User: What chemical problem does this site on the SH3b domain-containing protein from Solimonas pose?

Expert: It mixes aromatic and aliphatic side chains with polar and charged ones on a set of strands and loops. A binder has to cover the greasy groups without stranding the polar ones away from water. All structures and outcomes here are computed, so they predict binding and do not measure it.

User: Here are the sequences.

Target: MKRILWAAVLAGLVLPAQARLPVMIVAPPVVAPPPALMPGPAKTRQATVLRARPQHQSTVEGPVPAGAGLKLQVRQSNRDGAWWYTEYQHYSGWVQESALSQ

Starting minibinder: MFDGVRPYMNDEEWAAFMAEARALRARLLKRIPPGASPEERAALEQDIDEELQEEMIQRALKEMREKKRAA

Co-folded model of the target and the binder:
């Protein structure tokens, strides 16, 4: 199984489930980044907006309530984070990936 | 950089899209002063690549919307 190396790494090298780490560990392991989302169905975690461009402070195209179902189409990553192009009701635009869950 | 739009294009459309991207990048790179330090050049290239990505993705989205409307 090609994934067996990962299990051994998880047991020894990844953020351990153990309650106790040696005092001399220089830094705790960085929390693994959440898995990337994929094109397709997703829901908003909270009320948010679709924006004309994938940028903070870009023109709001319209609101999206918490728990709304969206079909994620195109991803764009930039200095403002990761964004998804999608549609809601009669408007389309960019929503922050951080506002979504799959 | 453009992986997200690849599925919406056939091979001919993709080739044309990438040719446009390369041409635009070449034009944008002319903004870099000839005397820029390696650090300044790297920062400017990053800004250029972000501008390139935004412009080209907007073009791709426009094409997708026009195809949907025409269908």
């Amino acid at each position: 199984m090609k994934r067996i190396l990962w299990a051994a790494v998880l047991a020894g090298l990844v953020l351990p489930a153990q309650a106790r780490l040696p005092v001399m560990i220089v830094a705790p392991p960085v929390v693994a980044p959440p898995p990337a989302l994929m094109p397709g169905p997703a829901k908003t975690r909270q009320a948010t907006v679709l924006r004309a461009r994938p940028q903070h402070q870009s023109t709001v195209e319209g609101p999206v309530p918490a728990g709304a179902g969206l079909k994620l189409q195109v991803r764009q990553s930039n200095r403002d984070g990761a964004w998804w192009y999608t549609e809601y009701q009669h408007y389309s635009g960019w929503v922050q990936e951080s506002a979504l869950s799959q | 950089m453009f992986d997200g739009v690849r599925p919406y294009m056939n091979d001919e459309e993709w080739a044309a899209f990438m040719a446009e991207a390369r041409a635009l990048r070449a034009r944008l790179l002319k903004r870099i002063p000839p005397g820029a330090s390696p650090e300044e050049r790297a920062a400017l290239e990053q800004d250029i690549d972000e501008e390139l990505q935004e412009e080209m993705i907007q073009r791709a989205l426009k094409e997708m919307r026009e195809k949907k409307r025409a269908a």

Each design builds on the best so far, the parent. What happens on changing the binder's glutamine 53 to arginine?

Expert: It ranks worse. Gln53, in the second helix, rests against the target's Gln76. Arginine instead hydrogen bonds to the backbone of target Ser77, and binder Asp47 loses its salt bridge to target Arg79. The new bond apparently does not repay those losses, so the parent stays.

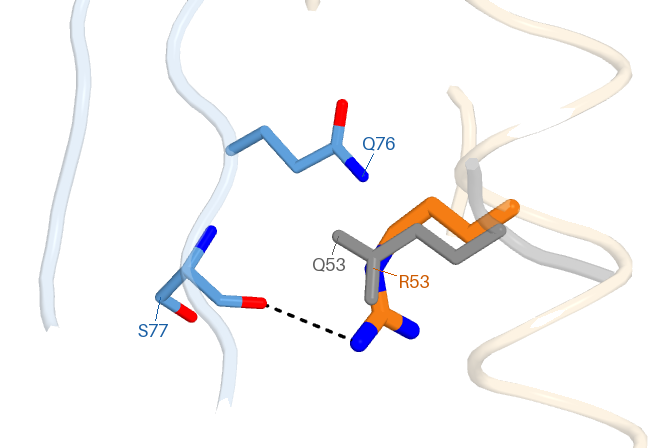
Glutamine 53 to arginine near target Gln76 and Ser77, with the old side chain gray, the new one orange and target residues blue. The close-ups each come from a single predicted structure, whose polar contacts are dashed; only those that persist from model to model count as bonds in the text.

User: And leucine 61 to glycine?

Expert: The predicted effect is strongly negative. Leu61, also in the second helix, sits against the target's Val74, Tyr85 and Trp94. With glycine, the model finds no reliable binding arrangement, probably because that hydrophobic patch loses its cover.

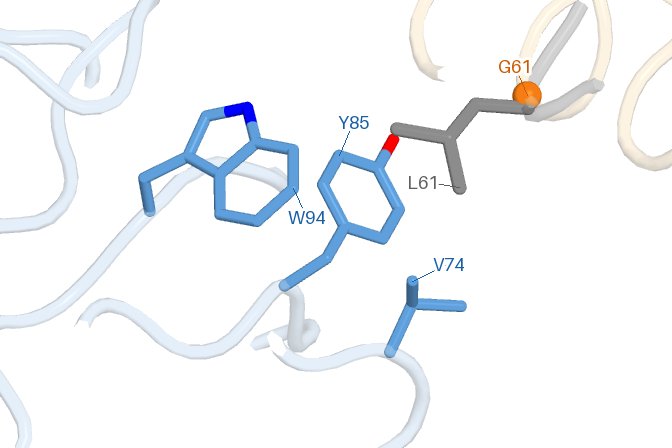
Leucine 61 to glycine, overlaid on the parent's pose, with target Val74, Tyr85 and Trp94.

User: What about alanine 16 to arginine together with glutamate 50 to leucine?

Expert: This design ranks better and becomes the parent. Position 16, in the first helix, has no lasting target contact either way. In the second helix, Glu50 gives up a salt bridge to target Arg79, and leucine lies against target Asn78. Binder Gln53 also gains a hydrogen bond to the target's Ser77 backbone. The contacts point toward Leu50, but neither replacement is tested alone.

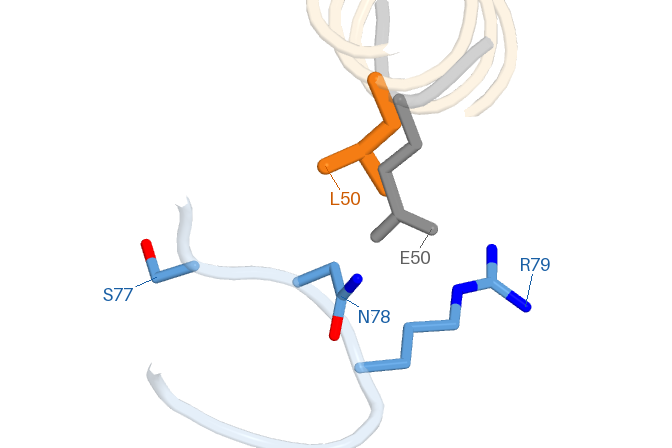
Glutamate 50 to leucine beside target Ser77, Asn78 and Arg79.

User: How does tyrosine 8 to lysine fare?

Expert: It is a much poorer predicted binder, with no dependable pose. Tyr8, in the binder's opening loop, only grazes target Gln73 and Val74 in this parent, which hardly explains the drop. Its ring may help organize the loop.

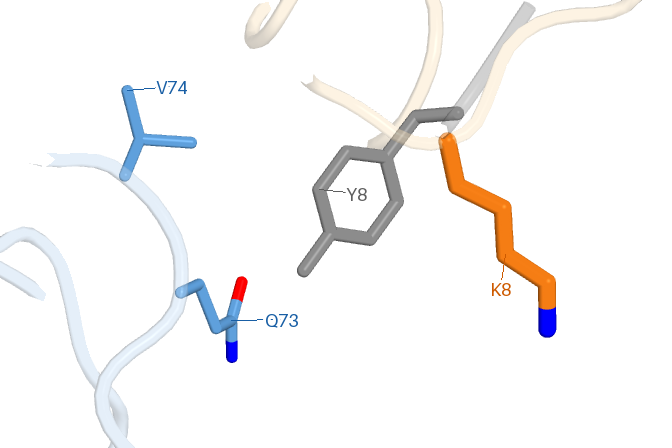
Tyrosine 8 to lysine, placed on the parent's pose, near target Gln73 and Val74.

User: Leucine 50 to isoleucine?

Expert: That ranks far worse. Isoleucine does not keep leucine's contact with target Asn78, and the binder's links from Asp47 to target Arg79 and from Gln53 to target Ser77 both disappear. The two side chains are isomers, so shape is the likely issue: isoleucine branches closer to the backbone.

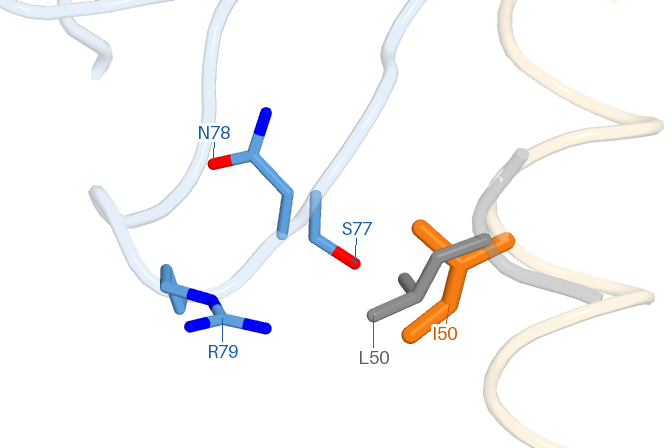
Leucine 50 to isoleucine alongside target Ser77, Asn78 and Arg79.

User: Suppose we change leucine 50 to glutamine and glutamate 54 to leucine.

Expert: By the model, the result is much less likely to bind. Gln50 hydrogen bonds to target Arg79 instead of resting on Asn78. Glu54, a helical turn along, has a salt bridge to target Arg53 and a hydrogen bond to target Gln55; leucine merely lies against target Arg53 and Pro54. The binder shifts and loses its Asp47 salt bridge too. Removing a charge partner plausibly hurts, though the replacements cannot be separated.

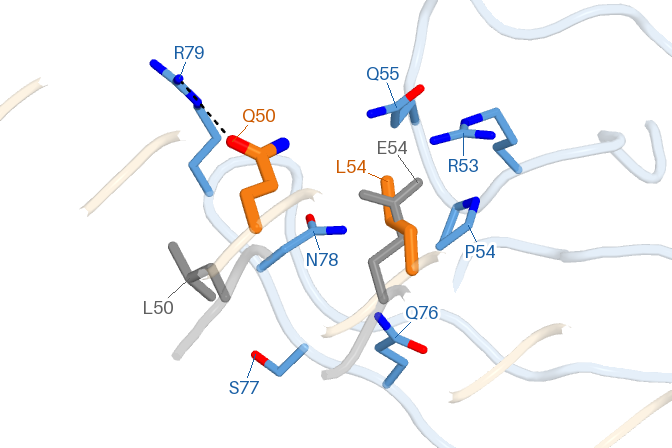
Leucine 50 to glutamine and glutamate 54 to leucine, with target Arg53, Pro54, Gln55, Asn78 and Arg79.

User: And leucine 50 to phenylalanine?

Expert: The predicted effect is negative. The ring still meets target Asn78, but the pose moves and binder Gln53 loses its bond to the target's Ser77 backbone. The extra bulk seems to be accommodated at a neighbor's expense.

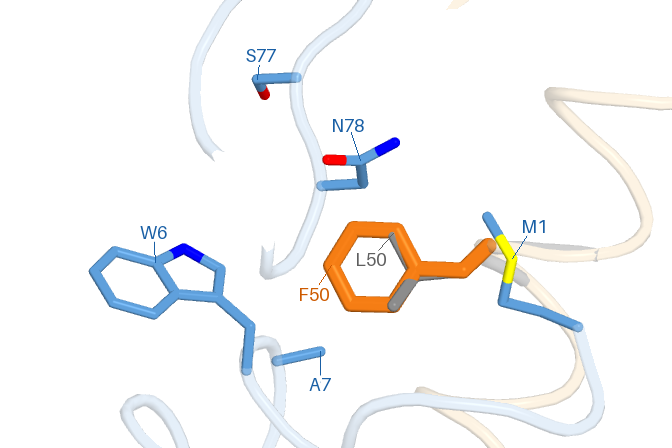
Leucine 50 to phenylalanine near target Ser77 and Asn78, with the old binder overlaid on the new pose.

User: What does glutamine 53 to serine do?

Expert: It ranks far worse, and the binder's placement becomes uncertain. Serine is polar too, but probably too short to both lie against target Gln76 and reach the Ser77 backbone as glutamine does.

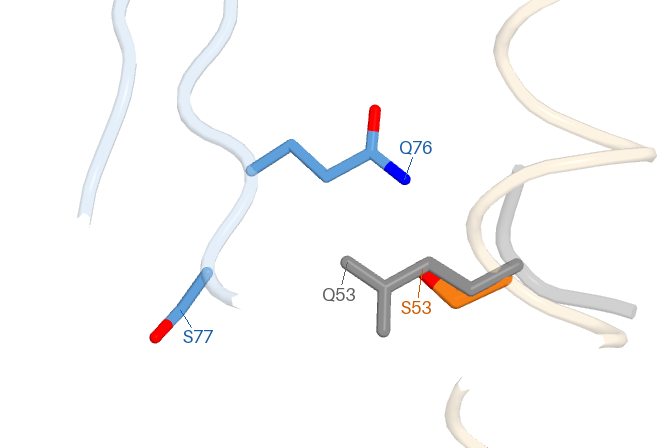
Glutamine 53 to serine beside target Gln76 and Ser77.

User: Take leucine 61 to methionine with lysine 68 to asparagine.

Expert: The pair makes a much poorer predicted binder, without a trustworthy pose. Methionine is hydrophobic but more flexible than leucine, and may fit target Val74, Tyr85 and Trp94 less snugly. Asparagine lacks the charge for Lys68's salt bridge to target Glu87, near the end of the binder's second helix. Either could be responsible.

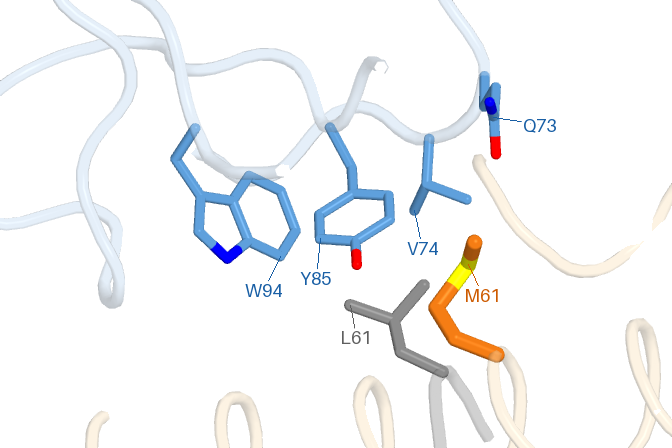
Leucine 61 to methionine among target Gln73, Val74, Tyr85 and Trp94.

User: What about aspartate 47 to glutamate plus leucine 61 to lysine?

Expert: The predicted effect is sharply negative, and no convincing complex emerges. Glutamate keeps the charge that pairs with target Arg79, on a longer arm, while lysine brings a charge to the target's hydrophobic patch. The lysine looks the likelier cause, but that is an inference.

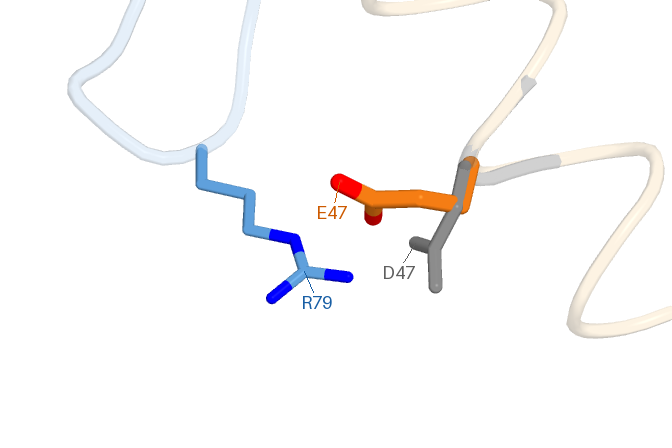
Aspartate 47 to glutamate, set on the parent's pose, with target Arg79.

User: Arginine 65 to tyrosine?

Expert: This design is far less likely to bind, by the model, which cannot place it with confidence. Arg65, in the second helix, hydrogen bonds to target Tyr85. A rigid ring may be unable to reproduce the reach of that flexible, charged side chain.

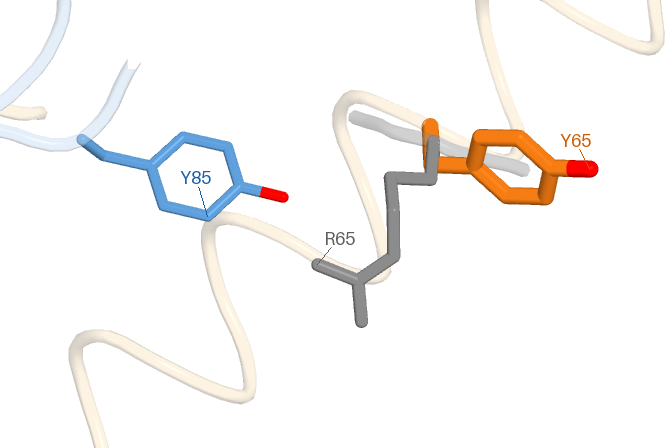
Arginine 65 to tyrosine next to target Tyr85.

User: How about isoleucine 57 to glycine?

Expert: It ranks far worse, with no settled pose. Ile57 lies a turn from binder Leu61 and presses against target Gln76 and Trp94. Glycine removes that packing surface and may also loosen the helix.

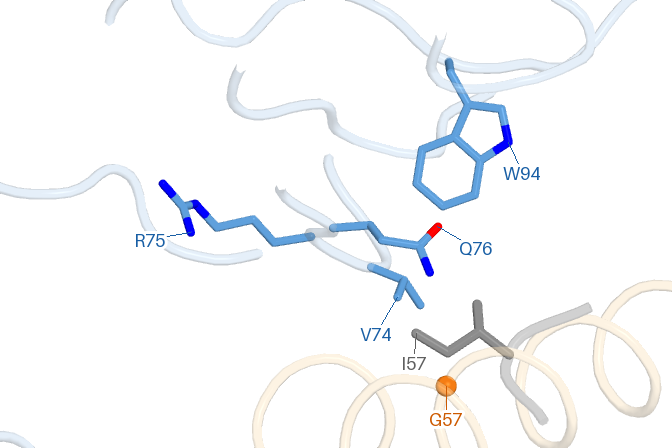
Isoleucine 57 to glycine facing target Val74, Arg75, Gln76 and Trp94.

User: And aspartate 3 to serine with lysine 68 to tryptophan?

Expert: Together they give a much poorer predicted binder whose docking is unresolved. In the parent, loop residue Asp3 touches target Arg3, and Lys68 pairs with target Glu87. Both replacements remove a charge that complements the target, so their shares of the loss are unknown.

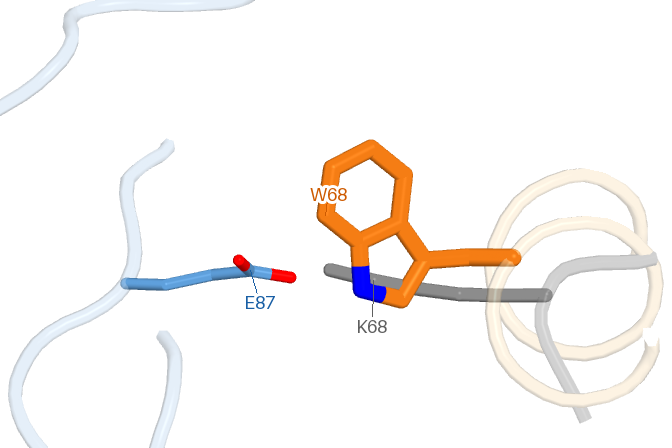
Lysine 68 to tryptophan, superimposed on the parent's pose, near target Glu87.

User: What comes of isoleucine 57 to valine and leucine 61 to asparagine?

Expert: The design ranks far worse and has no reliable orientation on the target. Both parent residues touch target Trp94. Valine shortens one and asparagine makes the other polar, which probably weakens their joint hydrophobic surface. Whether valine alone is tolerated remains open.

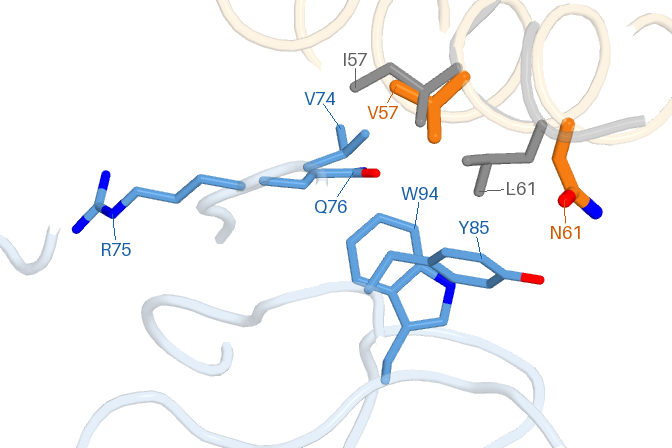
Isoleucine 57 to valine and leucine 61 to asparagine on the parent's pose, with target Val74, Gln76, Tyr85 and Trp94.

User: Tyrosine 8 to phenylalanine, along with glutamine 53 to phenylalanine?

Expert: The predicted effect is heavily negative, leaving the pose in doubt. Position 8, which brushes target Gln73 and Val74, loses only a hydroxyl. Position 53 loses the amide that can bond to the target's Ser77 backbone. That fits the other results at 53, though the missing hydroxyl could also matter.

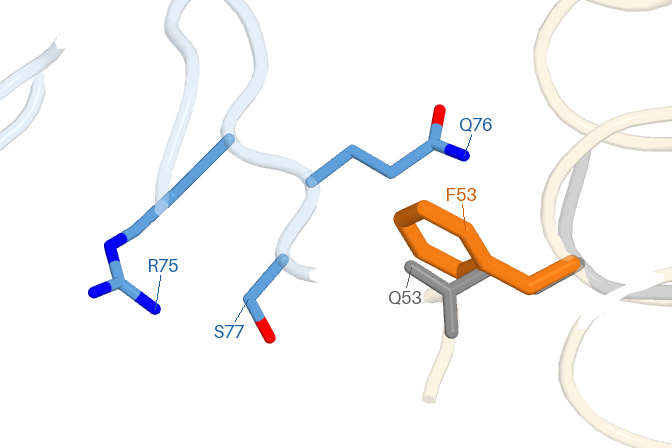
Glutamine 53 to phenylalanine, overlaid on the parent's pose, by target Arg75, Gln76 and Ser77.

User: What about glycine 4 to threonine?

Expert: It ranks far better and becomes the parent. Gly4, in the opening loop, scarcely reaches target Gln73 and Val74. Threonine nestles against target Val74 and Arg75 and hydrogen bonds to the Arg75 backbone. The pose shifts, and binder Leu50 now also touches target Arg79. With both a methyl and a hydroxyl, threonine seems suited to this partly greasy, partly polar strand, and it may steady the loop.

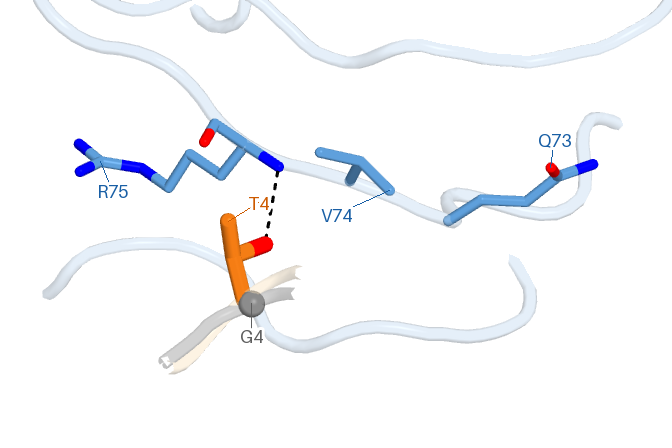
Glycine 4 to threonine with target Gln73, Val74 and Arg75, the old binder overlaid on the new pose.

User: And leucine 61 to proline?

Expert: By the model it is much less likely to bind, and no credible pose remains. Proline lacks leucine's reach toward target Val74, Tyr85 and Trp94, and it lacks the backbone hydrogen a helix needs. Packing and helix shape may both suffer.

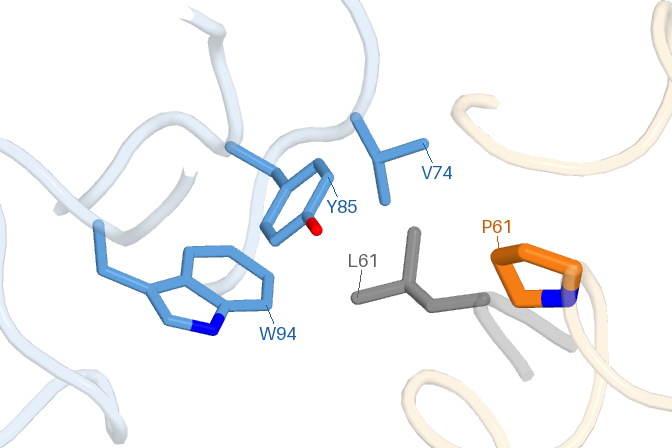
Leucine 61 to proline, placed on the parent's pose, with target Val74, Tyr85 and Trp94.

User: What about glutamate 63 to methionine?

Expert: This is a better predicted binder, and the replacement is kept. Position 63 is in the second helix, but neither residue makes a persistent target contact, so the contacts do not explain the gain.

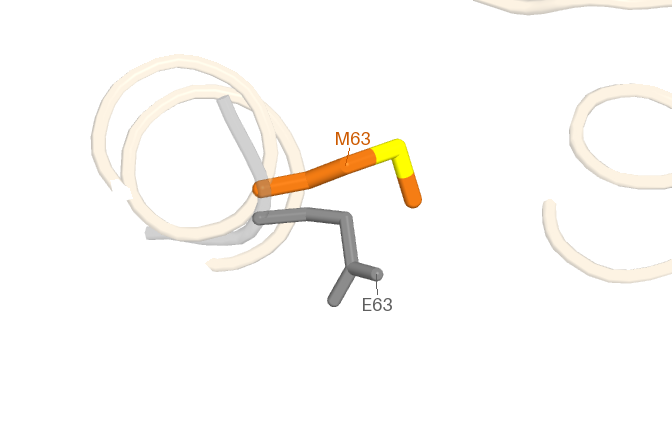
Glutamate 63 to methionine, with the old binder overlaid on the new pose and no target residue close enough to draw.

User: Which design is best overall?

Expert: That last one, which carries Thr4, Arg16, Leu50 and Met63. It ranks far better than the start, and its predicted interface is confident.

Its sequence: MFDTVRPYMNDEEWARFMAEARALRARLLKRIPPGASPEERAALEQDIDLELQEEMIQRALKMMREKKRAA

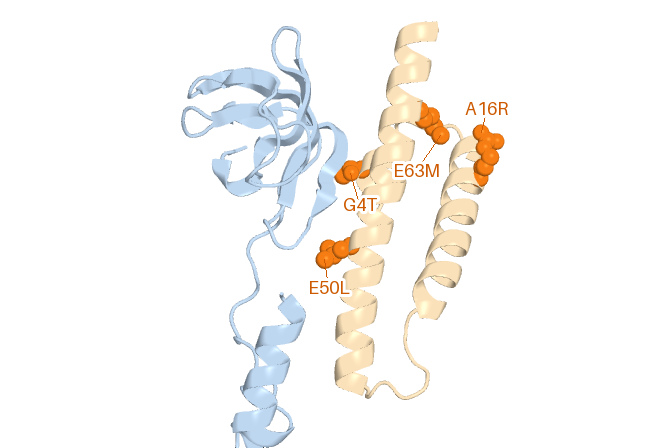
The final complex, with the target pale blue, the binder pale orange and side chains that differ from the start as orange spheres.

User: So what does this target want from a binder?

Expert: The predictions favor a hydrophobic helical face over the target's Val74, Tyr85 and Trp94. Binder Leu61 touches all three, Ile57 meets Val74, Gln76 and Trp94, and Met64 and the loop's Val5 add cover on Val74.

Around that center, they favor side chains that combine packing with a bond to the target's backbone. Binder Thr4 bonds to target Arg75 and, in the final model, also touches Pro39, Val74 and Trp84. Binder Gln53 rests on target Gln76 and bonds to Ser77. At binder position 50, against target Asn78, leucine does better than isoleucine or phenylalanine.

Complementary charges complete the interface: binder Glu54 with target Arg53, and binder Lys68 with target Glu87. Both look worth keeping, although they are only replaced alongside other residues.

The predictions argue against glycine at binder positions 57 and 61, proline at 61, and arginine or serine at 53. Polar or charged residues at 61 also look unfavorable, on the weaker evidence of paired replacements. Lysine at 8 and tyrosine at 65 are best avoided too, even though the binder's Tyr8 and Arg65 are not among the final model's steady contacts.